Designing an antibody Fv against acylphosphatase-2

A helix lying beside exposed strands poses a mixed chemical problem: a binder must accommodate charged side chains, hydrophobic patches and bare backbone together. Here that surface belongs to acylphosphatase-2 from a melanogaster-group fruit fly. All structures and binding effects below are computed, not measured.

Target: MGIPDIRLLVTLDFEVYGHVQGLNLTKDTRDRCTKAGITGWVKNSKQGTIVGKMQGPKEEVDKLIAWLSSEGSPGCQIDRCDVRNVGNLSRLDYKDFAIRF

Starting Fv: VH: DVQLQESGPSLVKPSQTLSLTCSVTGDPNTYQSSSWIRKFPGNRLEYMGYVLPTGLAYYNPSLKSRISITRDTSKNQYYLDLNSVTTEDTATYYCANFRLSYWGQGTLVTVSA VL: DIVLTQSPATLSVTPGNSVSLSCRASQSISKKLHWYQQKSHESPRLLIKYASTLVSGIPSRFRGRGRGTRFRLSINSVETEDFGMYFCQQSKNNIFTFGGGTKLEIK

Predicted complex (target, then binder):
């Protein structure tokens, strides 16, 4: 047994710009977040973006943001991923990761 | 609109560290991935690396042991450090957004004894 | 490493004529190919994203096409402000690479 395993939990809001709707990006984001232990939500916006909030271990959130910044779901053409309201958490505010409408 | 501006020394001696700053104007609470690119004499462009909004950086393998890209969210600034420079590192250095649709003006850095 | 080979290295044209520039990738990059213009003493300017999507504010005389390993940038009726360097850039990998450039100059 080494140093106490206090995983750093982070929270952030994200918005993905580009040709990103109608390509299963919300579903793939939910699936990836669920497997990674990330909680929060994602939805299609009226502006044609994908918006959401994710909370979870920093290393897993980093991987999700990297994917949303570059590749995304097949067929996506991502112009940018904006991140806002980054912070540390002592506990998650959500029970799962959900698609909102 | 987002605006980017590079700053730093224009002359660096061989074996020293080249250090540049990219200042970003715009909403200080919104973070994006940012990139560094350089253009050598002779018009060759080289992508150097990028940093995610979360602070994790990725580098061109050709520069991996010499390069560091970091950010300071409180100042909305991004930094490039390139260690152990030689005259072959003489180039115009640019910062840009990740998708390279917005570029700074560029700054010429000459490496000379 | 994905190598982009641009040809020709230099292209001389009389204003009013049309030109086509080539970019070849060493492996398939789908449509993840982007075109930039760089004039003397200016920063690169994105013209075309994802092989064929014209960027807002870029004149419609610029057109891109291609997929896989072969891409072309066309300029219909070249204007005097079009002279300068043109670069292709791939985004299949997040450590991007650029072609060697084509210099468009007045004939």
């Amino acid at each position: 047994m080494g140093i106490p395993d206090i995983r750093l939990l982070v929270t952030l809001d994200f918005e993905v710009y580009g040709h990103v709707q109608g390509l299963n990006l919300t579903k793939d984001t939910r699936d990836r977040c669920t497997k990674a232990g990330i909680t929060g939500w994602v939805k299609n916006s009226k502006q044609g973006t994908i918006v959401g909030k994710m909370q979870g271990p920093k290393e897993e959130v980093d991987k999700l943001i990297a994917w949303l910044s570059s590749e995304g779901s097949p067929g996506c053409q991502i112009d940018r991923c904006d991140v806002r309201n980054v912070g540390n958490l002592s506990r998650l505010d959500y029970k799962d990761f959900a698609i909102r409408f | 609109d987002v605006q980017l501006q590079e700053s730093g020394p224009s002359l660096v001696k061989p074996s020293q560290t080249l250090s540049l700053t990219c200042s970003v104007t715009g909403d200080p609470n919104t973070y994006q991935s940012s990139s560094w690119i350089r253009k050598f004499p002779g018009n060759r462009l080289e992508y150097m690396g990028y940093v995610l909004p979360t602070g994790l950086a990725y580098y061109n393998p050709s520069l991996k042991s010499r390069i560091s890209i970091t950010r300071d969210t409180s100042k909305n600034q991004y930094y490039l450090d390139l260690n152990s420079v030689t005259t072959e590192d003489t180039a115009t250095y640019y910062c840009a957004n990740f998708r390279l649709s917005y570029w700074g003006q560029g700054t010429l850095v000459t490496v000379s004894a | 490493d994905i190598v982009l080979t641009q040809s020709p290295a230099t292209l001389s044209v009389t204003p009013g004529n049309s030109v086509s520039l080539s970019c070849r990738a060493s492996q398939s990059i789908s449509k993840k190919l982007h075109w930039y213009q760089q004039k003397s003493h200016e920063s690169p300017r994105l013209l075309i994203k994802y092989a064929s999507t014209l960027v807002s504010g870029i004149p419609s005389r610029f057109r891109g096409r291609g997929r896989g390993t072969r891409f072309r940038l066309s300029i219909n009726s070249v204007e005097t402000e079009d002279f300068g360097m043109y670069f292709c850039q791939q985004s299949k990998n997040n450590i991007f690479t650029f072609g060697g450039g084509t210099k468009l100059e007045i004939k």

Numbering runs sequentially along each chain. Binder residues are marked VH or VL, and unmarked residues are the target's. Each mutant is compared with the parent, the best design so far, and its changes are kept only if it does better.

VH Asn29 grazes the strand around Arg84, and VH Tyr31 pairs its backbone with Val83. Following VH Asn29 to Ser and Tyr31 to Thr, how does binding compare with the parent's?

Prediction: It is worse. The pairing disappears, as does the salt bridge from VH Asp27 to Arg84, suggesting that CDR-H1 loosens its hold on the strand.

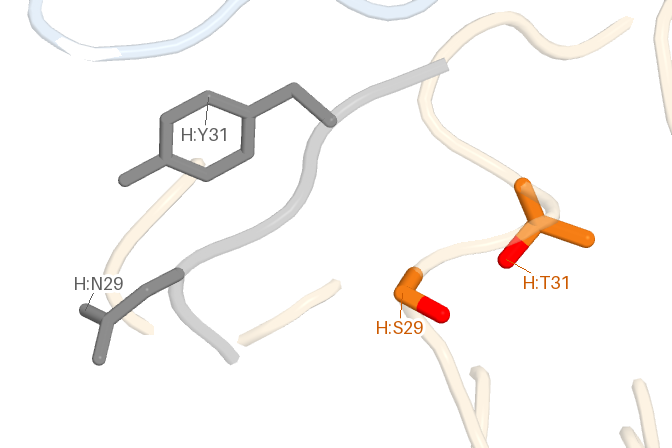
VH Tyr31 to Thr and Asn29 to Ser, with the old binder overlaid on the new pose: old side chains are gray, new ones orange, and target residues, blue in other close-ups, are too distant to draw. These views use one predicted model apiece and draw its polar contacts as dashes; a bond that most other predictions lack is treated as absent in the text.

VH Tyr31 pairs with Val83, VH Thr54 and Leu56 meet helix residue Asp62, and VH Phe98 rests on Ser70. Would VH Tyr31 to Asp, Thr54 to Met, Leu56 to Gln and Phe98 to Trp strengthen binding?

Prediction: No, it would weaken greatly. VH Met54 reaches Val10 and Val86, but the Val83 pairing and Arg84 salt bridge are lost, perhaps outweighing that gain.

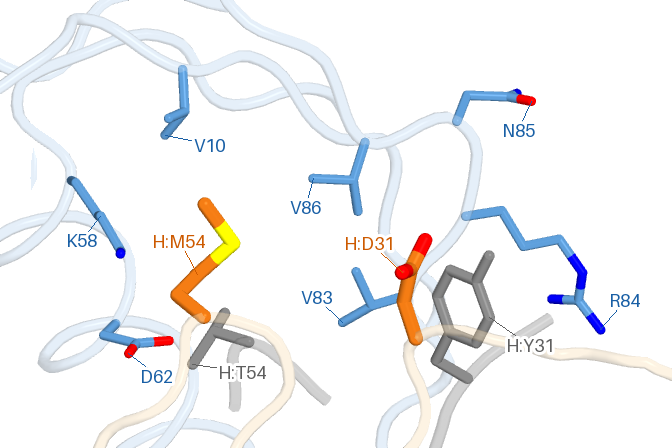
VH Thr54 to Met and Tyr31 to Asp, with target Val10, Asp62, Val83 and Val86.

VH Asp27 bridges to Arg84, VH Tyr31 pairs with Val83, and VH Arg99 and VL Tyr50 hydrogen-bond to Ile78's backbone. Good or bad for binding: VH Asp27 to Thr, Tyr31 to Lys and Arg99 to Trp, with VL Tyr50 to Leu?

Prediction: Very bad. No reliable complex emerges. Removing several polar anchors at once may be responsible.

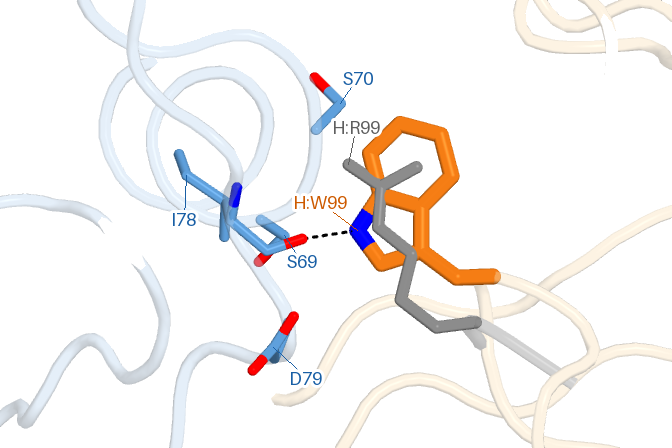
VH Arg99 to Trp, with target Ser70, Ile78 and Asp79.

VL Thr53 brushes Gln77, and VL Asn94 hydrogen-bonds to Ser70. How do VL Thr53 to Ser and Asn94 to Val alter affinity?

Prediction: They probably leave it unchanged. Valine cannot make the side-chain hydrogen bond, so that bond seems dispensable.

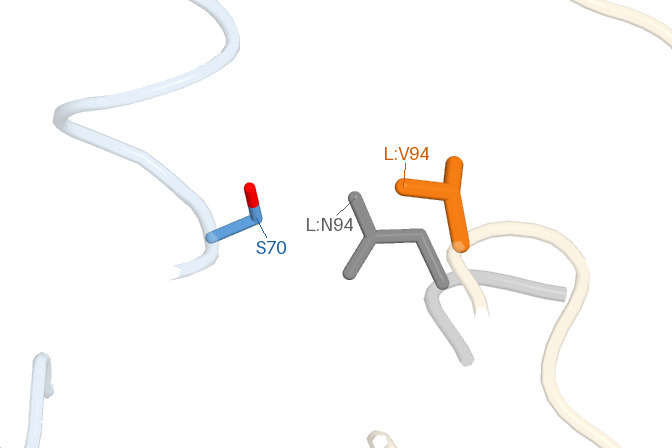
VL Asn94 to Val, with target Ser70.

VH Thr54 bonds to Lys58 and Asp62 and leans on Ile65, while VL Lys49 forms a salt bridge with Asp79. Is the mutant with VH Thr54 to Ser and VL Lys49 to Arg an improvement?

Prediction: No, it is a large step backward, with no dependable pose. Both changes look conservative, but serine offers less hydrophobic surface and arginine may fit differently. Either could be responsible.

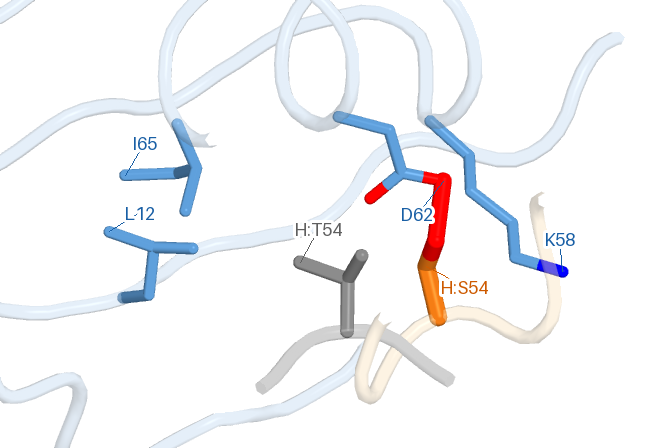
VH Thr54 to Ser, with target Lys58, Asp62 and Ile65.

VH Tyr31 pairs with Val83, and VH Arg99 bonds to the backbones of Ser70 and Ile78. Do VH Tyr31 to Arg and Arg99 to Lys make a better binder?

Prediction: Yes, and this mutant becomes the parent. VH Arg31 keeps the pairing and adds packing on Val86, plausibly through its long hydrocarbon stem. VH Lys99 retains the Ser70 bond and stays beside acidic Asp79. Their contributions cannot be separated.

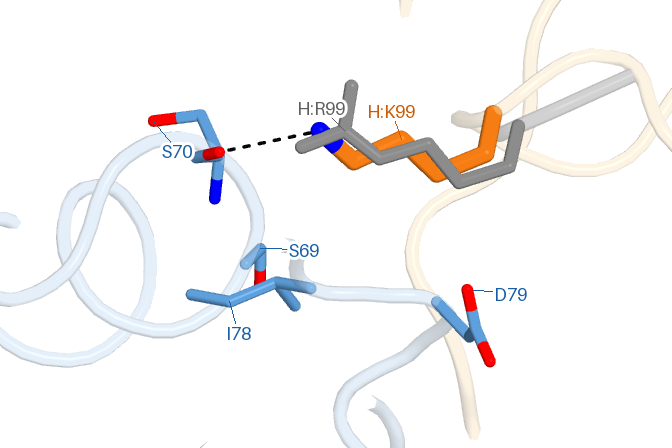
VH Arg99 to Lys, with target Ser70, Ile78 and Asp79.

VH Pro53 sits against Ile65 and Val83, and VL Asn94 lies by Ser70. After VH Pro53 to Leu and VL Asn94 to Asp, how does binding compare?

Prediction: It is far worse, with no convincing pose. Proline's compact ring may shape CDR-H2 to fit between helix and strand, though the added negative charge could also hurt.

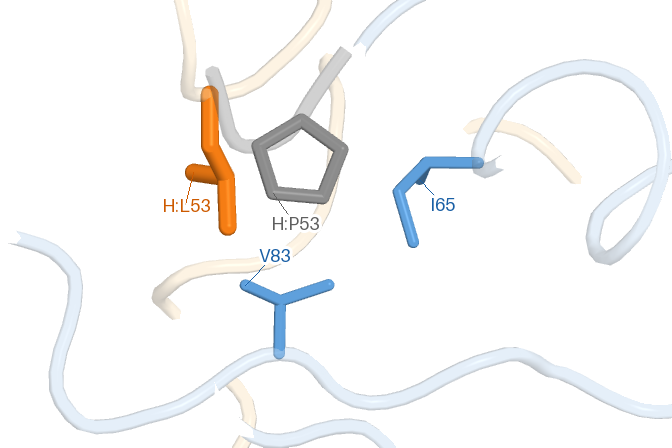
VH Pro53 to Leu, with target Ile65 and Val83.

VH Thr30 hydrogen-bonds to Arg84, and VH Thr54 to Lys58 and Asp62. If the binder carried VH Thr30 to Ile and Thr54 to Leu, would binding strengthen?

Prediction: Yes, giving a new parent. VH Ile30 loses the hydrogen bond but still contacts Asp82 and Arg84. VH Leu54 nestles among Leu12, Val61 and Val86, while the backbone of VH residues 54 to 56 bonds to Asp62. Covering this hydrophobic patch probably helps, although the changes are only tested together.

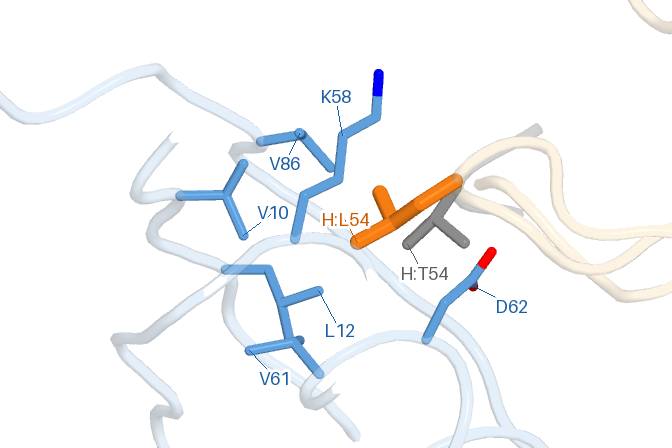
VH Thr54 to Leu, with target Leu12, Val61, Asp62 and Val86.

VH Ile30 lies against Asp82 and Arg84, and VH Ser33 skims Ser69. Are VH Ile30 to Phe and Ser33 to Arg good or bad for binding?

Prediction: Very bad. VH Arg33 bonds to Ala66's backbone, but VH Phe30 hardly engages the strand and VH Lys99 loses its Ser70 bond. The added bulk may displace the loops.

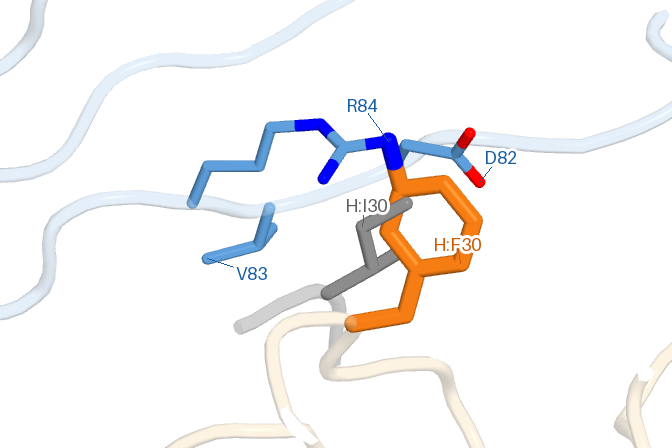
VH Ile30 to Phe, with target Asp82, Val83 and Arg84.

VH Leu52 and Leu56 lie along the helix around Asp62, while VL Thr53 and Asn94 graze Gln77 and Ser70, respectively. What do VH Leu52 to Phe and Leu56 to Ala, with VL Thr53 to Arg and Asn94 to Pro, do to affinity?

Prediction: They probably lower it. VL Arg53 gains a salt bridge to Asp79, but CDR-H2 loses helix packing and its backbone bonds to Asp62, which likely matter more.

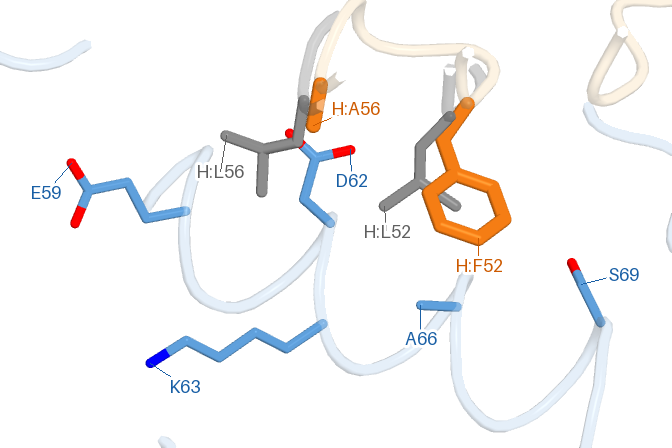
VH Leu56 to Ala and Leu52 to Phe, with target Glu59, Asp62, Lys63 and Ala66.

VH Leu54 covers the hydrophobic patch, and VL Tyr50 contacts Gln77 and bonds to Ile78. Does the mutant with VH Leu54 to Lys and VL Tyr50 to Thr improve on the parent?

Prediction: No, it falls far behind and finds no credible pose. Lysine would bring charge into a greasy site near Lys58, and threonine is probably too short to replace tyrosine.

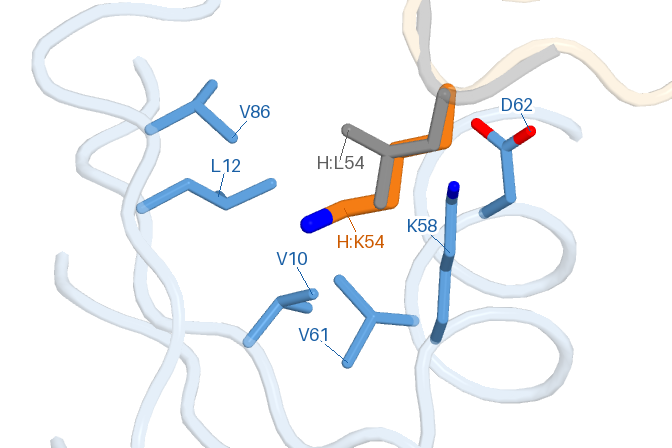
VH Leu54 to Lys, overlaid on the parent's pose, with target Leu12, Lys58, Val61 and Val86.

VH Arg31 holds Val83 and Val86, VH Leu52 and Phe98 rest on the helix, and VL Asn94 brushes Ser70. Do VH Arg31 to Ser, Leu52 to Val and Phe98 to Leu, with VL Asn94 to Leu, make a better binder?

Prediction: No, a worse one. VH Val52 keeps its helix contacts, but VH Ser31 and Ile30 let go of the strand, the likelier cause.

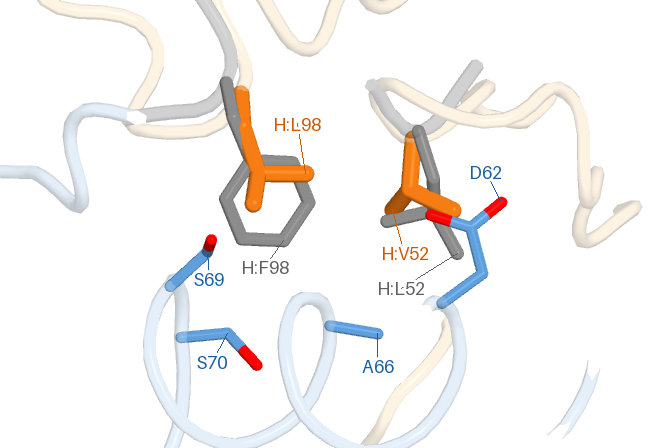
VH Leu52 to Val and Phe98 to Leu, with target Asp62, Ala66, Ser69 and Ser70.

VH Asn29 skims the strand, VH Phe98 covers Ser69 and Ser70, VH Lys99 bonds to Ser70, and VL Asn93 makes no lasting contact. Following VH Asn29 to Ile, Phe98 to Leu and Lys99 to Met, with VL Asn93 to Gly, how does binding compare?

Prediction: It is comparable. VH Leu98 still touches Ser69, and VH Met99 packs against Ser70, perhaps compensating for the lost hydrogen bond.

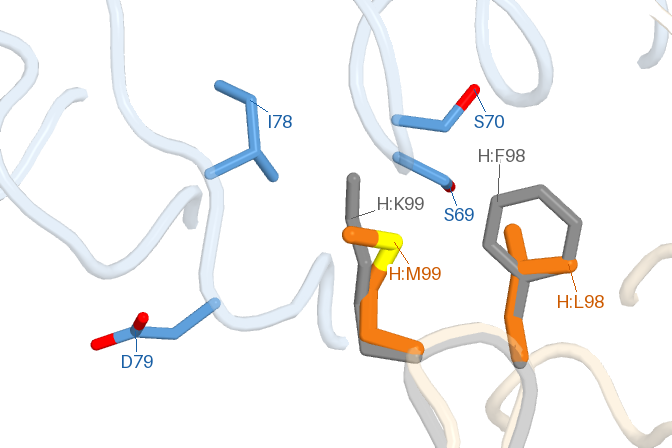
VH Lys99 to Met and Phe98 to Leu, with target Ser69, Ser70, Ile78 and Asp79.

VH Ser33 grazes Ser69, and VH Leu52 contacts Asp62 and Ala66. Would VH Ser33 to Met and Leu52 to Ile strengthen binding?

Prediction: No, it would weaken sharply. Both new residues touch the helix, and VH Leu54 loses Leu12. Crowding is possible, but the contacts hardly explain so large a drop.

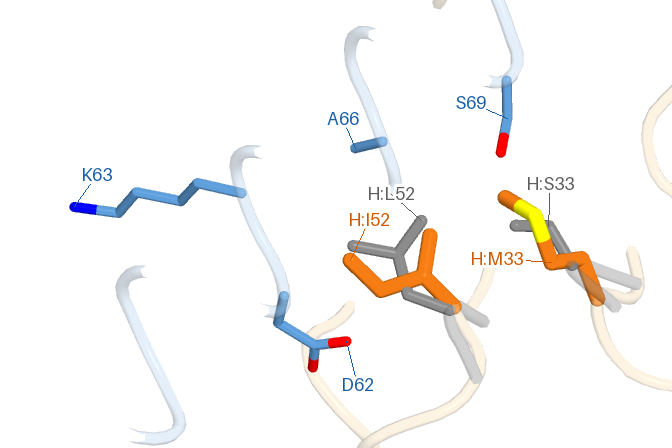
VH Leu52 to Ile and Ser33 to Met, with target Asp62, Ala66 and Ser69.

VH Asn29 skims the strand, VH Gln32 hydrogen-bonds to Asp82, VH Ser34 has no stable target contact, and VH Phe98 covers Ser69 and Ser70. Good or bad for binding: VH Asn29 to Val, Gln32 to Arg, Ser34 to Trp and Phe98 to Leu?

Prediction: Good, and these changes are kept. VH Arg32 forms a salt bridge with Asp82, a plausible gain despite nearby Arg80. VH Leu98 stays on Ser69, and VH Ile30 shifts onto Val86. VH Val29 and Trp34 make no persistent target contact, so any effect of theirs is presumably indirect.

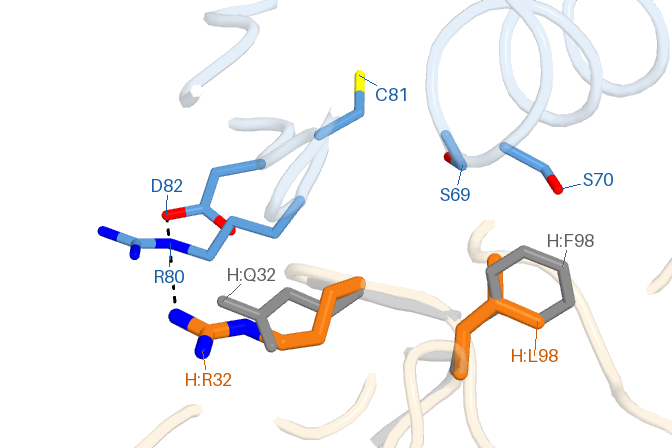
VH Gln32 to Arg and Phe98 to Leu, with target Ser69, Ser70, Arg80 and Asp82.

This last mutant is the best overall, with a confidently modelled interface and far better predicted binding than the start. Its changes, all in VH, are Asn29 to Val, Thr30 to Ile, Tyr31 to Arg, Gln32 to Arg, Ser34 to Trp, Thr54 to Leu, Phe98 to Leu and Arg99 to Lys.

Final Fv: VH: DVQLQESGPSLVKPSQTLSLTCSVTGDPVIRRSWSWIRKFPGNRLEYMGYVLPLGLAYYNPSLKSRISITRDTSKNQYYLDLNSVTTEDTATYYCANLKLSYWGQGTLVTVSA VL: DIVLTQSPATLSVTPGNSVSLSCRASQSISKKLHWYQQKSHESPRLLIKYASTLVSGIPSRFRGRGRGTRFRLSINSVETEDFGMYFCQQSKNNIFTFGGGTKLEIK

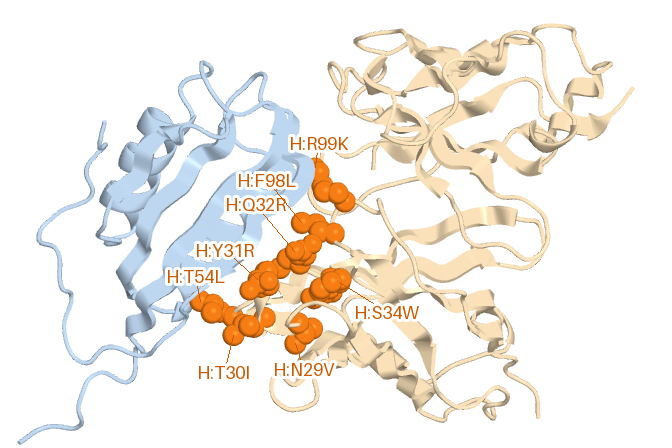
The final complex, with the target pale blue, the binder pale orange and the changed side chains as orange spheres.

What does this target want? Along the helix, the predictions favor leucine at VH 54 against Leu12 and Val61, proline at VH 53 against Ile65 and Val83, and flanking leucines at VH 52 and 56, with the loop backbone bonded to Asp62. Along the strands, they favor isoleucine at VH 30, arginine at VH 31 with its backbone paired to Val83, and arginine at VH 32 facing Asp82. VL Lys49 supplies a positive partner for Asp79, and VL Tyr50 bonds to Ile78. VH 98 and 99 appear more tolerant.

The predictions disfavor short side chains at VH 31, long ones at VH 33, lysine or serine at VH 54, and replacing VH Leu52, VH Pro53, VL Lys49 or VL Tyr50. Every mutant combines changes, so each of these preferences remains an inference.